# Varying a minibinder against a Nocardia DUF3558 protein

The surface this binder covers on the DUF3558 domain-containing protein from Nocardia is built mostly from β-strands and their neighbouring loops. It mixes acidic side chains with exposed methionine, tryptophan and leucine.

Target sequence: MGIWRRSAYAVVAGASVVLVATGCQTSAEGSAEPSDTSVAGQSVAPEIPDKFDPCVDIPQSVLDTEGLHAAGSEPDKDEMRRGDIAWNGCIWVVSDGYSATISATNLTIDMVRDKAVPGTRAAVVHERPVIFTQPNGATSSDCTVNVELVGGSLEFLVDNPPSGRLTGDQDPCDIATRLAEKVLPLVPADA

Starting binder, 63 residues: MEDEYNSRIMKTKYGTVKSGSSDPDIVIEYIEEFLEKGNFTEKEKKKLRRIFKTMIIRLKRYN

Co-folded model of the target and the binder:
């Protein structure tokens, strides 16, 4: 009786890549190799991009410019998998301010764009293509920025409570952009 | 070689939460049970809820 919940949520759908299957064949774009332009969906890389580890490769001096700190000697870790897509990252907080999760993921910005969640927009930060996601618009306390990497993206998830004394009046997407501008110079050009 | 569709591991200095559920409501129940059963002060619970909120944000987006 007591394990019925796990069996009820073990839905393994082989068509879990439906969002990538909604991609149209592009006949006029010419932005990719001919074989790539015929892809209706996207395959993900089998592993998370590994040329930049946000848990290790961000100097404390950079985090200090934002007042970001770990709860202990190491930042809290956040690992997630959903089907073939995975995130591996760390969490920092500003006391009386925002929190940030910075994760490497094999989720590509094309996949984020194709999902077309309301409040999604494209931009460029530090010469890299990015997608912002803020589902509730101006009333949202959170914003996610996926920055293009080879084989996926670097994801900045900012949660900024309006009640926070230090940053509560700031737009979470403005915070995420500022943080990305400080972190992205640390990312190898070939990442 | 996991057969689970979802897995989530958050390691904090206050403890670790693991879940195989893709349902945000089930994951929230796990978090609340973890907070209730732990010997956390109210200040520690507040910090933990801030940390776990990012976990839920991503899960809701991709559910």
């Amino acid at each position: 009786m007591g394990i019925w919940r796990r069996s009820a949520y073990a839905v393994v759908a082989g068509a879990s890549v439906v969002l990538v299957a909604t991609g149209c064949q592009t006949s006029a774009e010419g932005s990719a190799e001919p074989s790539d332009t015929s892809v209706a969906g996207q395959s993900v890389a089998p592993e998370i991009p590994d040329k930049f580890d946000p848990c290790v490769d961000i100097p404390q001096s950079v985090l200090d410019t934002e007042g970001l700190h770990a709860a202990g000697s190491e930042p809290d870790k956040d690992e997630m998998r959903r089907g073939d897509i995975a995130w591996n990252g760390c969490i920092w907080v500003v006391s009386d301010g925002y929190s940030a999760t910075i994760s490497a993921t094999n989720l590509t910005i094309d996949m984020v764009r194709d999902k077309a969640v309301p409040g999604t927009r494209a931009a460029v930060v530090h010469e890299r293509p990015v997608i912002f996601t803020q589902p509730n618009g101006a009333t949202s306390s959170d914003c996610t920025v996926n920055v293009e990497l080879v084989g996926g993206s670097l994801e900045f998830l900012v949660d900024n409570p309006p009640s926070g004394r230090l940053t509560g009046d700031q737009d979470p997407c403005d915070i995420a952009t500022r943080l990305a501008e400080k972190v992205l110079p640390l990312v190898p050009a070939d990442a | 070689m996991e057969d689970e569709y979802n897995s989530r591991i958050m390691k904090t200095k206050y403890g670790t939460v693991k879940s195989g559920s893709s349902d945000p409501d089930i994951v929230i129940e796990y978090i609340e049970e973890f907070l209730e059963k732990g010997n956390f002060t109210e200040k520690e619970k507040k910090k933990l809820r801030r940390i776990f909120k990012t976990m839920i944000i991503r899960l809701k987006r991709y559910n």

All structures and binding effects here are computed, and would need experiments to confirm them. Each variant is made from, and compared with, the baseline, meaning the best design up to that point.

## K53->E/I57->V

With K53->E/I57->V, both in the binder's second helix, the modelled interaction gets weaker. K53 forms a salt bridge with target D159, and I57 rests against target D142 and L157; the variant has no reliable placement. Putting a carboxylate beside D159 is a plausible cause, though this pair does not separate the two mutations.

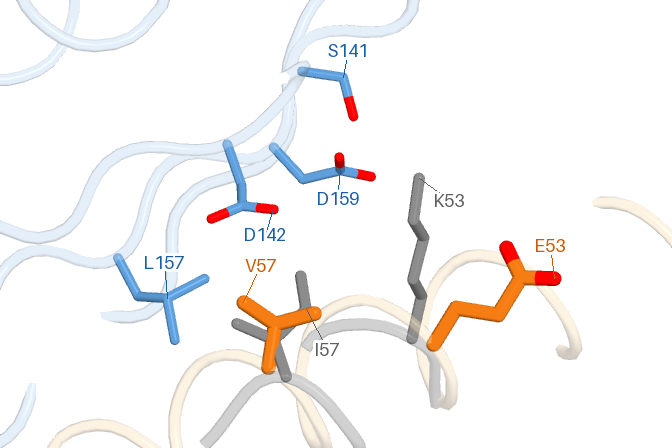
K53->E/I57->V near target D142, L157 and D159, with old side chains in gray, new ones in orange and target residues in blue. Dashes in these pictures mark polar contacts in a single prediction; the description keeps to bonds found in a majority of the models.

## Y62->R

Y62->R, at the end of the second helix, is predicted to diminish binding. The tyrosine lies against target W87 and L107 and has a backbone hydrogen bond with target R82. Arginine finds no lasting partner, and the binder shifts, breaking the hydrogen bond from its T54 to target T101. This hydrophobic patch seems to prefer a ring to a charge.

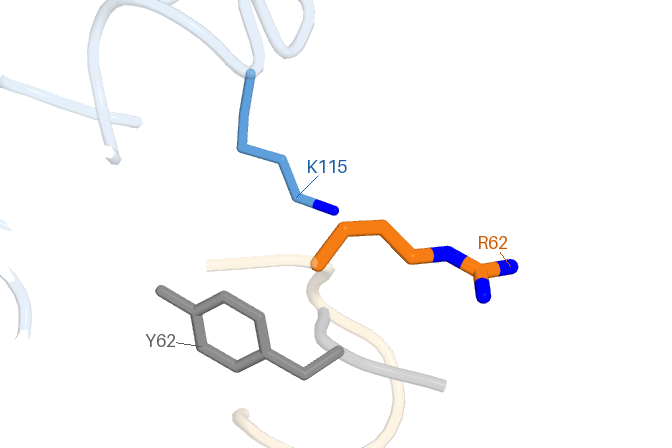
Y62->R, shown with target K115.

## M10->Q/R50->V

Predicted affinity is lower for M10->Q/R50->V. In the baseline, M10 on the first strand only grazes target K77 and D78, as R50 on the second helix does target S99. The variant cannot be placed with confidence, which such light contacts do little to explain.

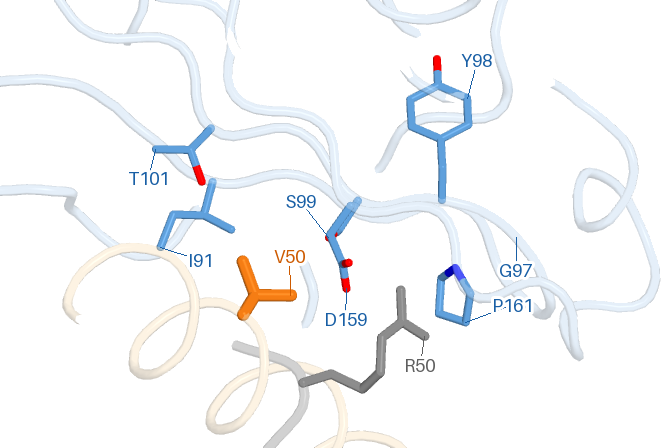
R50->V, with target I91, S99, T101 and D159 among the residues drawn.

## R58->I

R58->I, in the second helix, is predicted to be very harmful. The arginine bridges target D78 and E155 while lying against target M80 and W87, so it suits both the acidic and the hydrophobic character of the site. Isoleucine is shorter and cannot make either salt bridge, which probably explains why no convincing complex emerges.

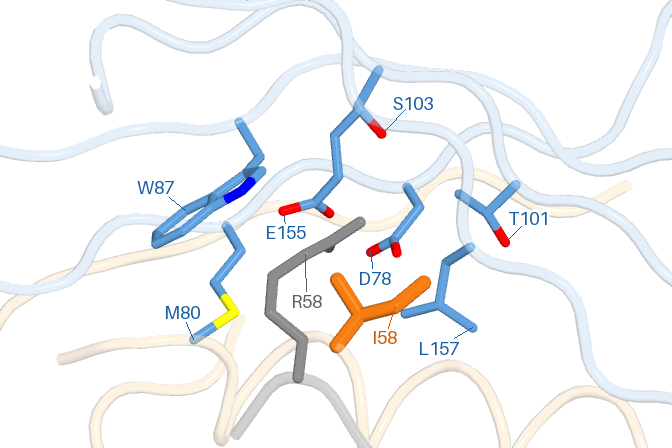
R58->I amid target D78, M80, W87 and E155.

## M10->H

The strand mutation M10->H weakens the modelled interaction. A glancing contact with target K77 and D78 becomes an equally faint one with target E79 and M80. The binder shifts, bringing its Y30 and F34 against target A21 and V17. Histidine may support the strand less well, but the contacts give no clear reason.

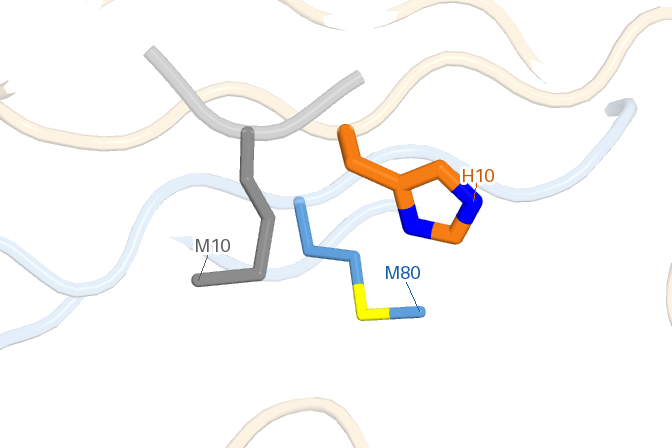
M10->H beside target M80.

## D23->W

For D23->W, predicted affinity is much lower. D23 sits in the loop before the binder's first helix and has no persistent contact with the target, yet the variant loses any well-defined binding mode. The effect may be indirect: aspartate often caps the start of a helix, which tryptophan's side chain cannot do.

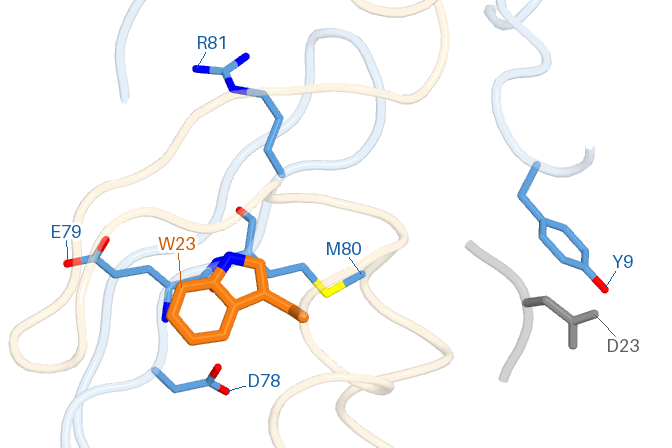
D23->W, shown with target Y9 and D78 through R81.

## S7->M/R58->A

S7->M/R58->A is predicted to be harmful. Loop residue S7 only brushes target R81, whereas alanine at 58 removes the group that pairs with target D78 and E155. The variant's position on the target is uncertain. Given R58->I, the missing arginine is the likelier cause, although S7->M is not tested alone.

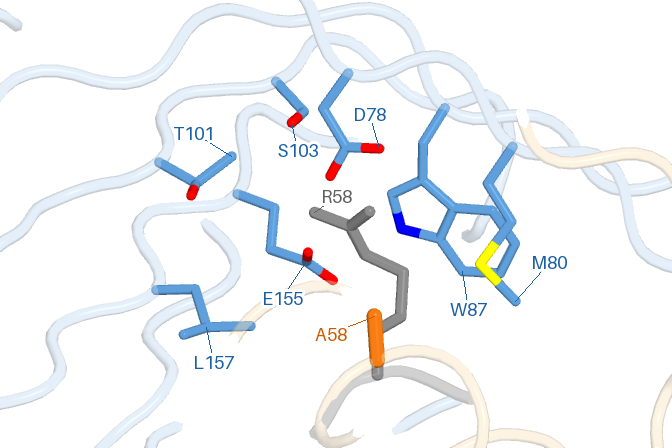
R58->A, facing target D78, M80, W87 and E155.

## R8->V

R8->V, on the first strand, is predicted to boost binding greatly, and it becomes the baseline. Both side chains lie against target M80, but the binder settles differently: its K47 reaches target A71, and its R50 hydrogen-bonds to the backbone of target V94 and Y98.

Valine favors β-structure and is a natural neighbour for methionine, so it may steady the strand. In this baseline, binder S7, I9 and K11 pair backbone to backbone with target R81, E79 and K77, respectively.

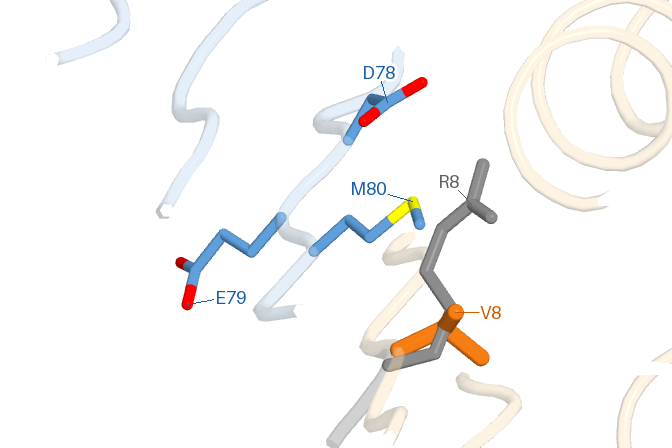
R8->V alongside target D78, E79 and M80.

## T12->H/K13->N

The modelled interaction gets weaker with T12->H/K13->N, where the first strand runs into a loop. T12 rests on target D76, while K13 touches target A71 and has a backbone hydrogen bond with D76. Afterwards H12 has no stable partner, and N13 hydrogen-bonds to D76. The strand also slips by two residues, pairing binder I9 with target R81 and binder K11 with target E79. Neither mutation can be singled out.

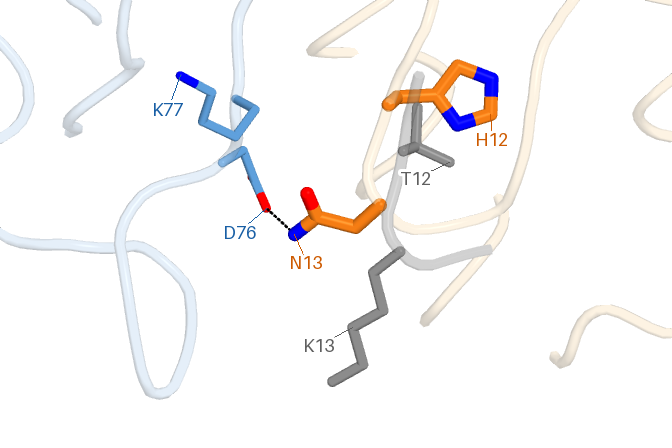
T12->H/K13->N near target D76 and K77.

## N6->L/K11->L

N6->L/K11->L is predicted to be harmless, with no clear gain, so the baseline stays. Loop position 6 trades a hydrogen bond to target R82 for packing against target M80 and R82. Strand position 11 keeps its backbone bond to target K77 and now also leans on that residue, while binder Y62 gains a hydrogen bond to target E155. The exchanges appear to balance.

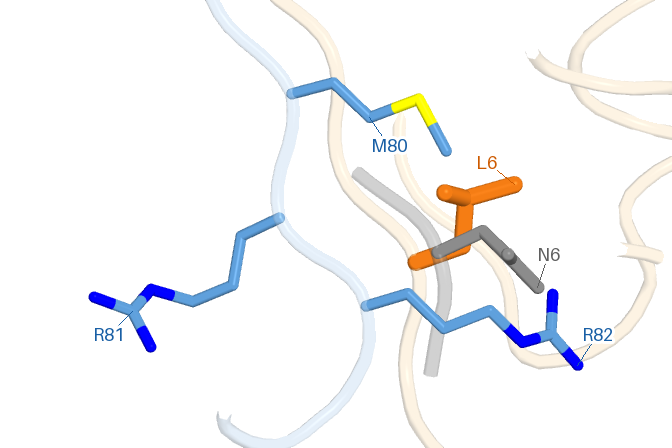
N6->L next to target M80, R81 and R82.

## P24->A

P24->A is predicted to diminish binding sharply. This proline, at the start of the first helix, makes only marginal contact with target R82, yet the variant finds no dependable position. Proline restricts the backbone, so its contribution may be to the binder's own shape.

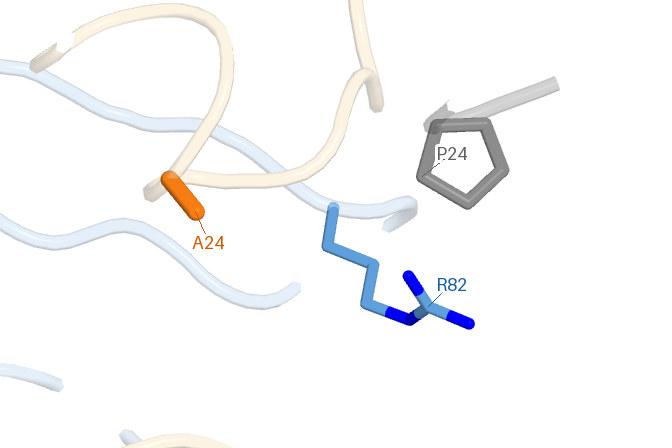
P24->A, shown with target R82.

## K13->F

Predicted affinity falls a long way with the loop mutation K13->F. The lysine's contacts with target A71 and D76 disappear, and phenylalanine finds no steady substitute. The binder moves, and although its R50 gains a salt bridge with target D76, the baseline's backbone bonds at S7, I9 and K11 are lost. Disturbed strand pairing may account for the large effect.

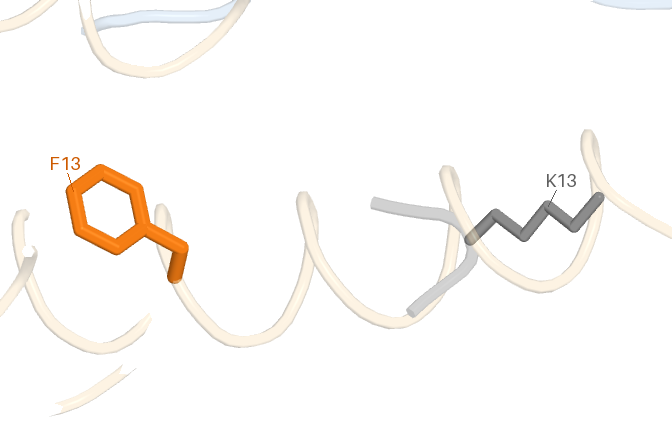
K13->F, with no target residue close enough to be drawn.

## K13->W

K13->W makes the modelled interaction much weaker. Tryptophan likewise gives up target A71 and D76, and the same backbone bonds break. New salt bridges from binder K47 and R50 to target D76 do not compensate. Together, the two variants suggest that this loop accommodates an aromatic ring poorly.

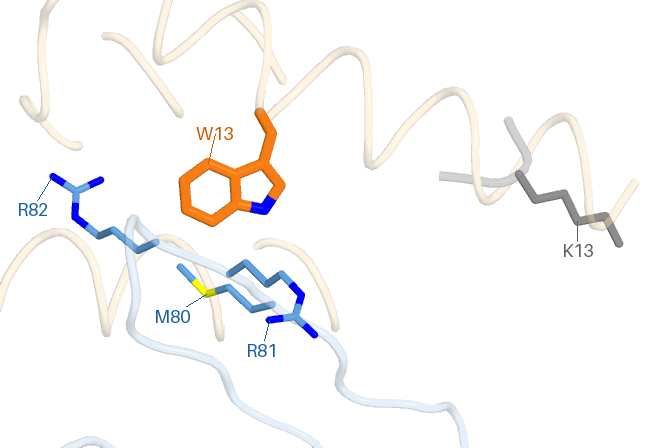
K13->W, shown with target M80, R81 and R82.

## P24->S

With P24->S, predicted affinity is far lower. Where proline skims target R82, serine hydrogen-bonds to target D159 and touches target P161, because the binder sits in a different arrangement altogether. Since alanine and serine both do badly, the proline's rigidity probably matters more than polarity here.

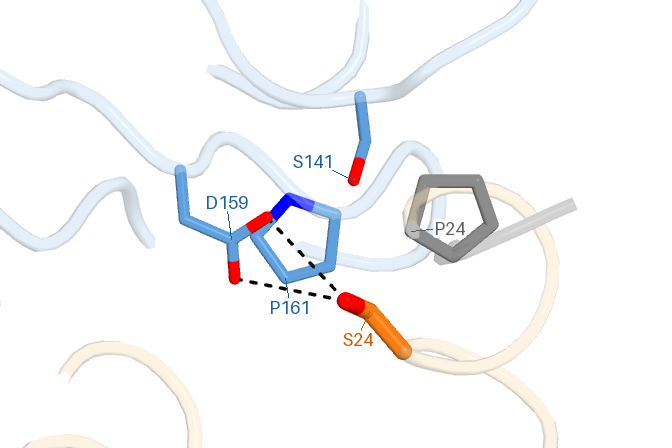
P24->S near target S141, D159 and P161.

## T54->K

The second-helix mutation T54->K is predicted to be strongly harmful. Threonine hydrogen-bonds to target T101 and touches target L157. Lysine keeps the L157 contact but swaps the hydrogen bond for a salt bridge with target D78. As the binder shifts, its K47 leaves target A71 and its R50 loses the backbone of target V94 and G97. The longer side chain seems to unseat the helix despite its complementary charge.

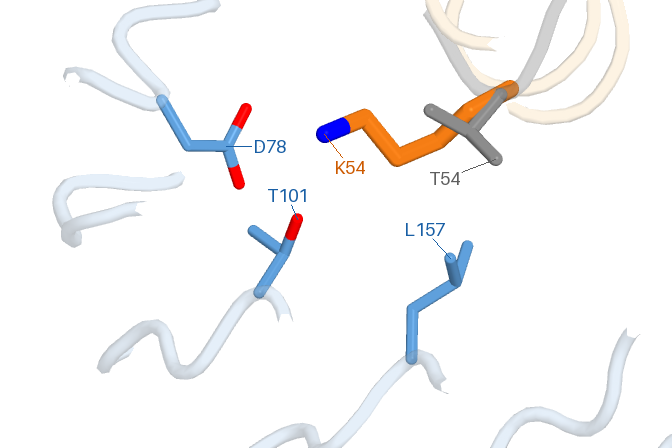
T54->K among target D78, T101 and L157.

## K11->E

K11->E, on the first strand, lowers predicted affinity. Glutamate retains the backbone bond to target K77 and adds packing against it, which looks like a good charge match. However, binder K13 loses its bond to target D76, and binder K47 loses target A71. The acidic residues flanking K77 may make another negative charge unwelcome.

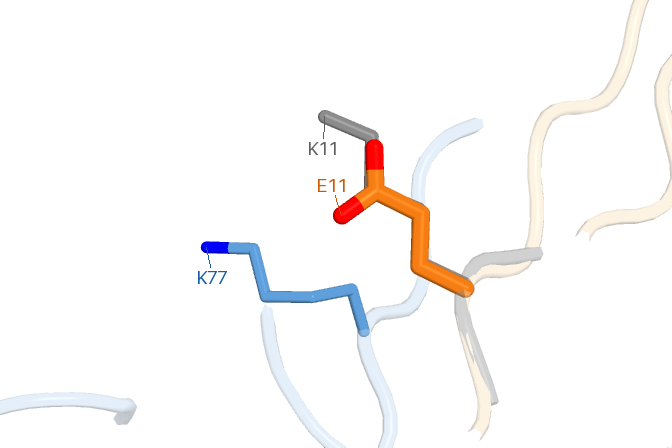
K11->E beside target K77.

## I57->V

The modelled interaction gets stronger with I57->V alone, and the mutation joins R8->V in the baseline. Isoleucine touches target D142, L157 and D159; valine keeps only the leucine, perhaps relieving an awkward fit against two carboxylates.

The strand also changes register, so that binder S7, I9 and K11 now pair with target G83, R81 and E79. A similar slip accompanies T12->H/K13->N, so register alone does not explain the gain. The result also points to K53->E as the trouble in the first variant, though the baseline differs.

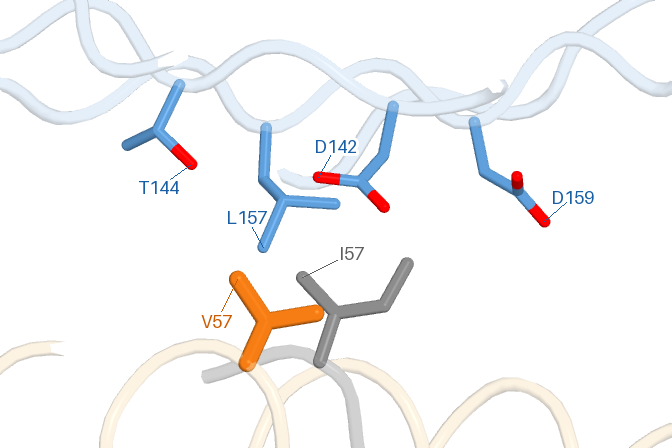
I57->V near target D142, T144, L157 and D159.

## Y5->K/M55->A

Y5->K/M55->A is predicted to be helpful, and both mutations are kept. Loop position 5 stays peripheral, with tyrosine grazing target G83 and lysine grazing target R82 and G83. In the second helix, alanine touches target M80 as methionine does, while binder R50 loses contact with target S99. These small changes do not explain the gain or show which mutation supplies it.

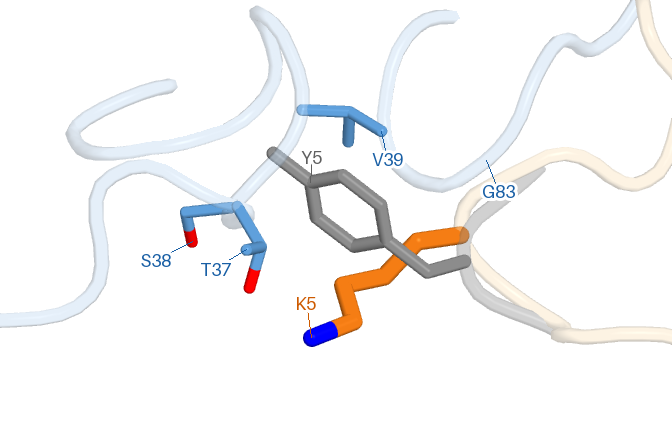
Y5->K, shown with target T37, S38, V39 and G83.

## The design with Y5->K/R8->V/M55->A/I57->V

The best design overall carries these four mutations, and its predicted affinity is much higher than that of the start.

Final sequence: MEDEKNSVIMKTKYGTVKSGSSDPDIVIEYIEEFLEKGNFTEKEKKKLRRIFKTAIVRLKRYN

Its interface is modelled with confidence and has two main parts. The first strand and preceding loop run alongside target E79 to G83, while the second helix lies across the face of the target's strands. Binder S22 and N63 add hydrogen bonds to target R82.

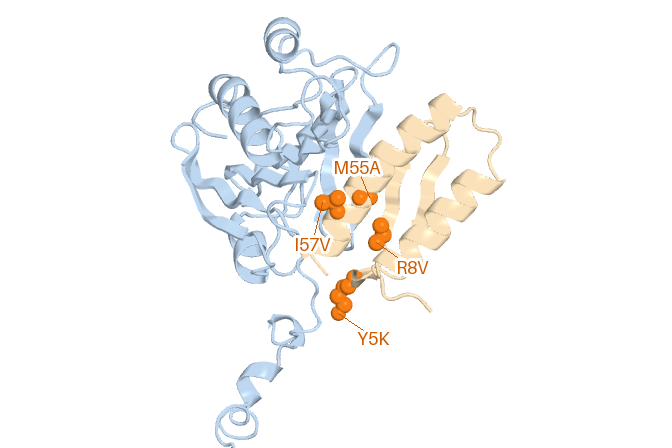
The whole final complex, with the target in pale blue, the binder in pale orange and side chains that differ from the start as orange spheres.

## What this target wants from a binder

The predictions favor a binder strand that pairs with the target's backbone through positions 7, 9 and 11, with valine preferred to arginine at 8. Position 11 accepts lysine, or leucine when accompanied by N6->L, while glutamate is disfavored.

On the helix, they favor arginine at 58 to span target D78 and E155, tyrosine at 62 against target W87 and L107, and a small hydrogen-bonding residue at 54 for target T101. A compact hydrophobic side chain suits 57, beside target L157, and a positive charge probably suits 53, opposite target D159. Binder R61 also pairs with target E155, though it is never varied. Lysine at 5 and alanine at 55 are supported only as a pair.

The models argue against aromatic residues at 13, histidine at 10, lysine at 54, tryptophan at 23 and replacing the proline at 24. The last two positions hardly meet the target, so sparse contact is a poor reason to assume that a residue is free to change. Likewise, a new salt bridge can accompany weaker predicted binding when the strand or helix loses its other contacts.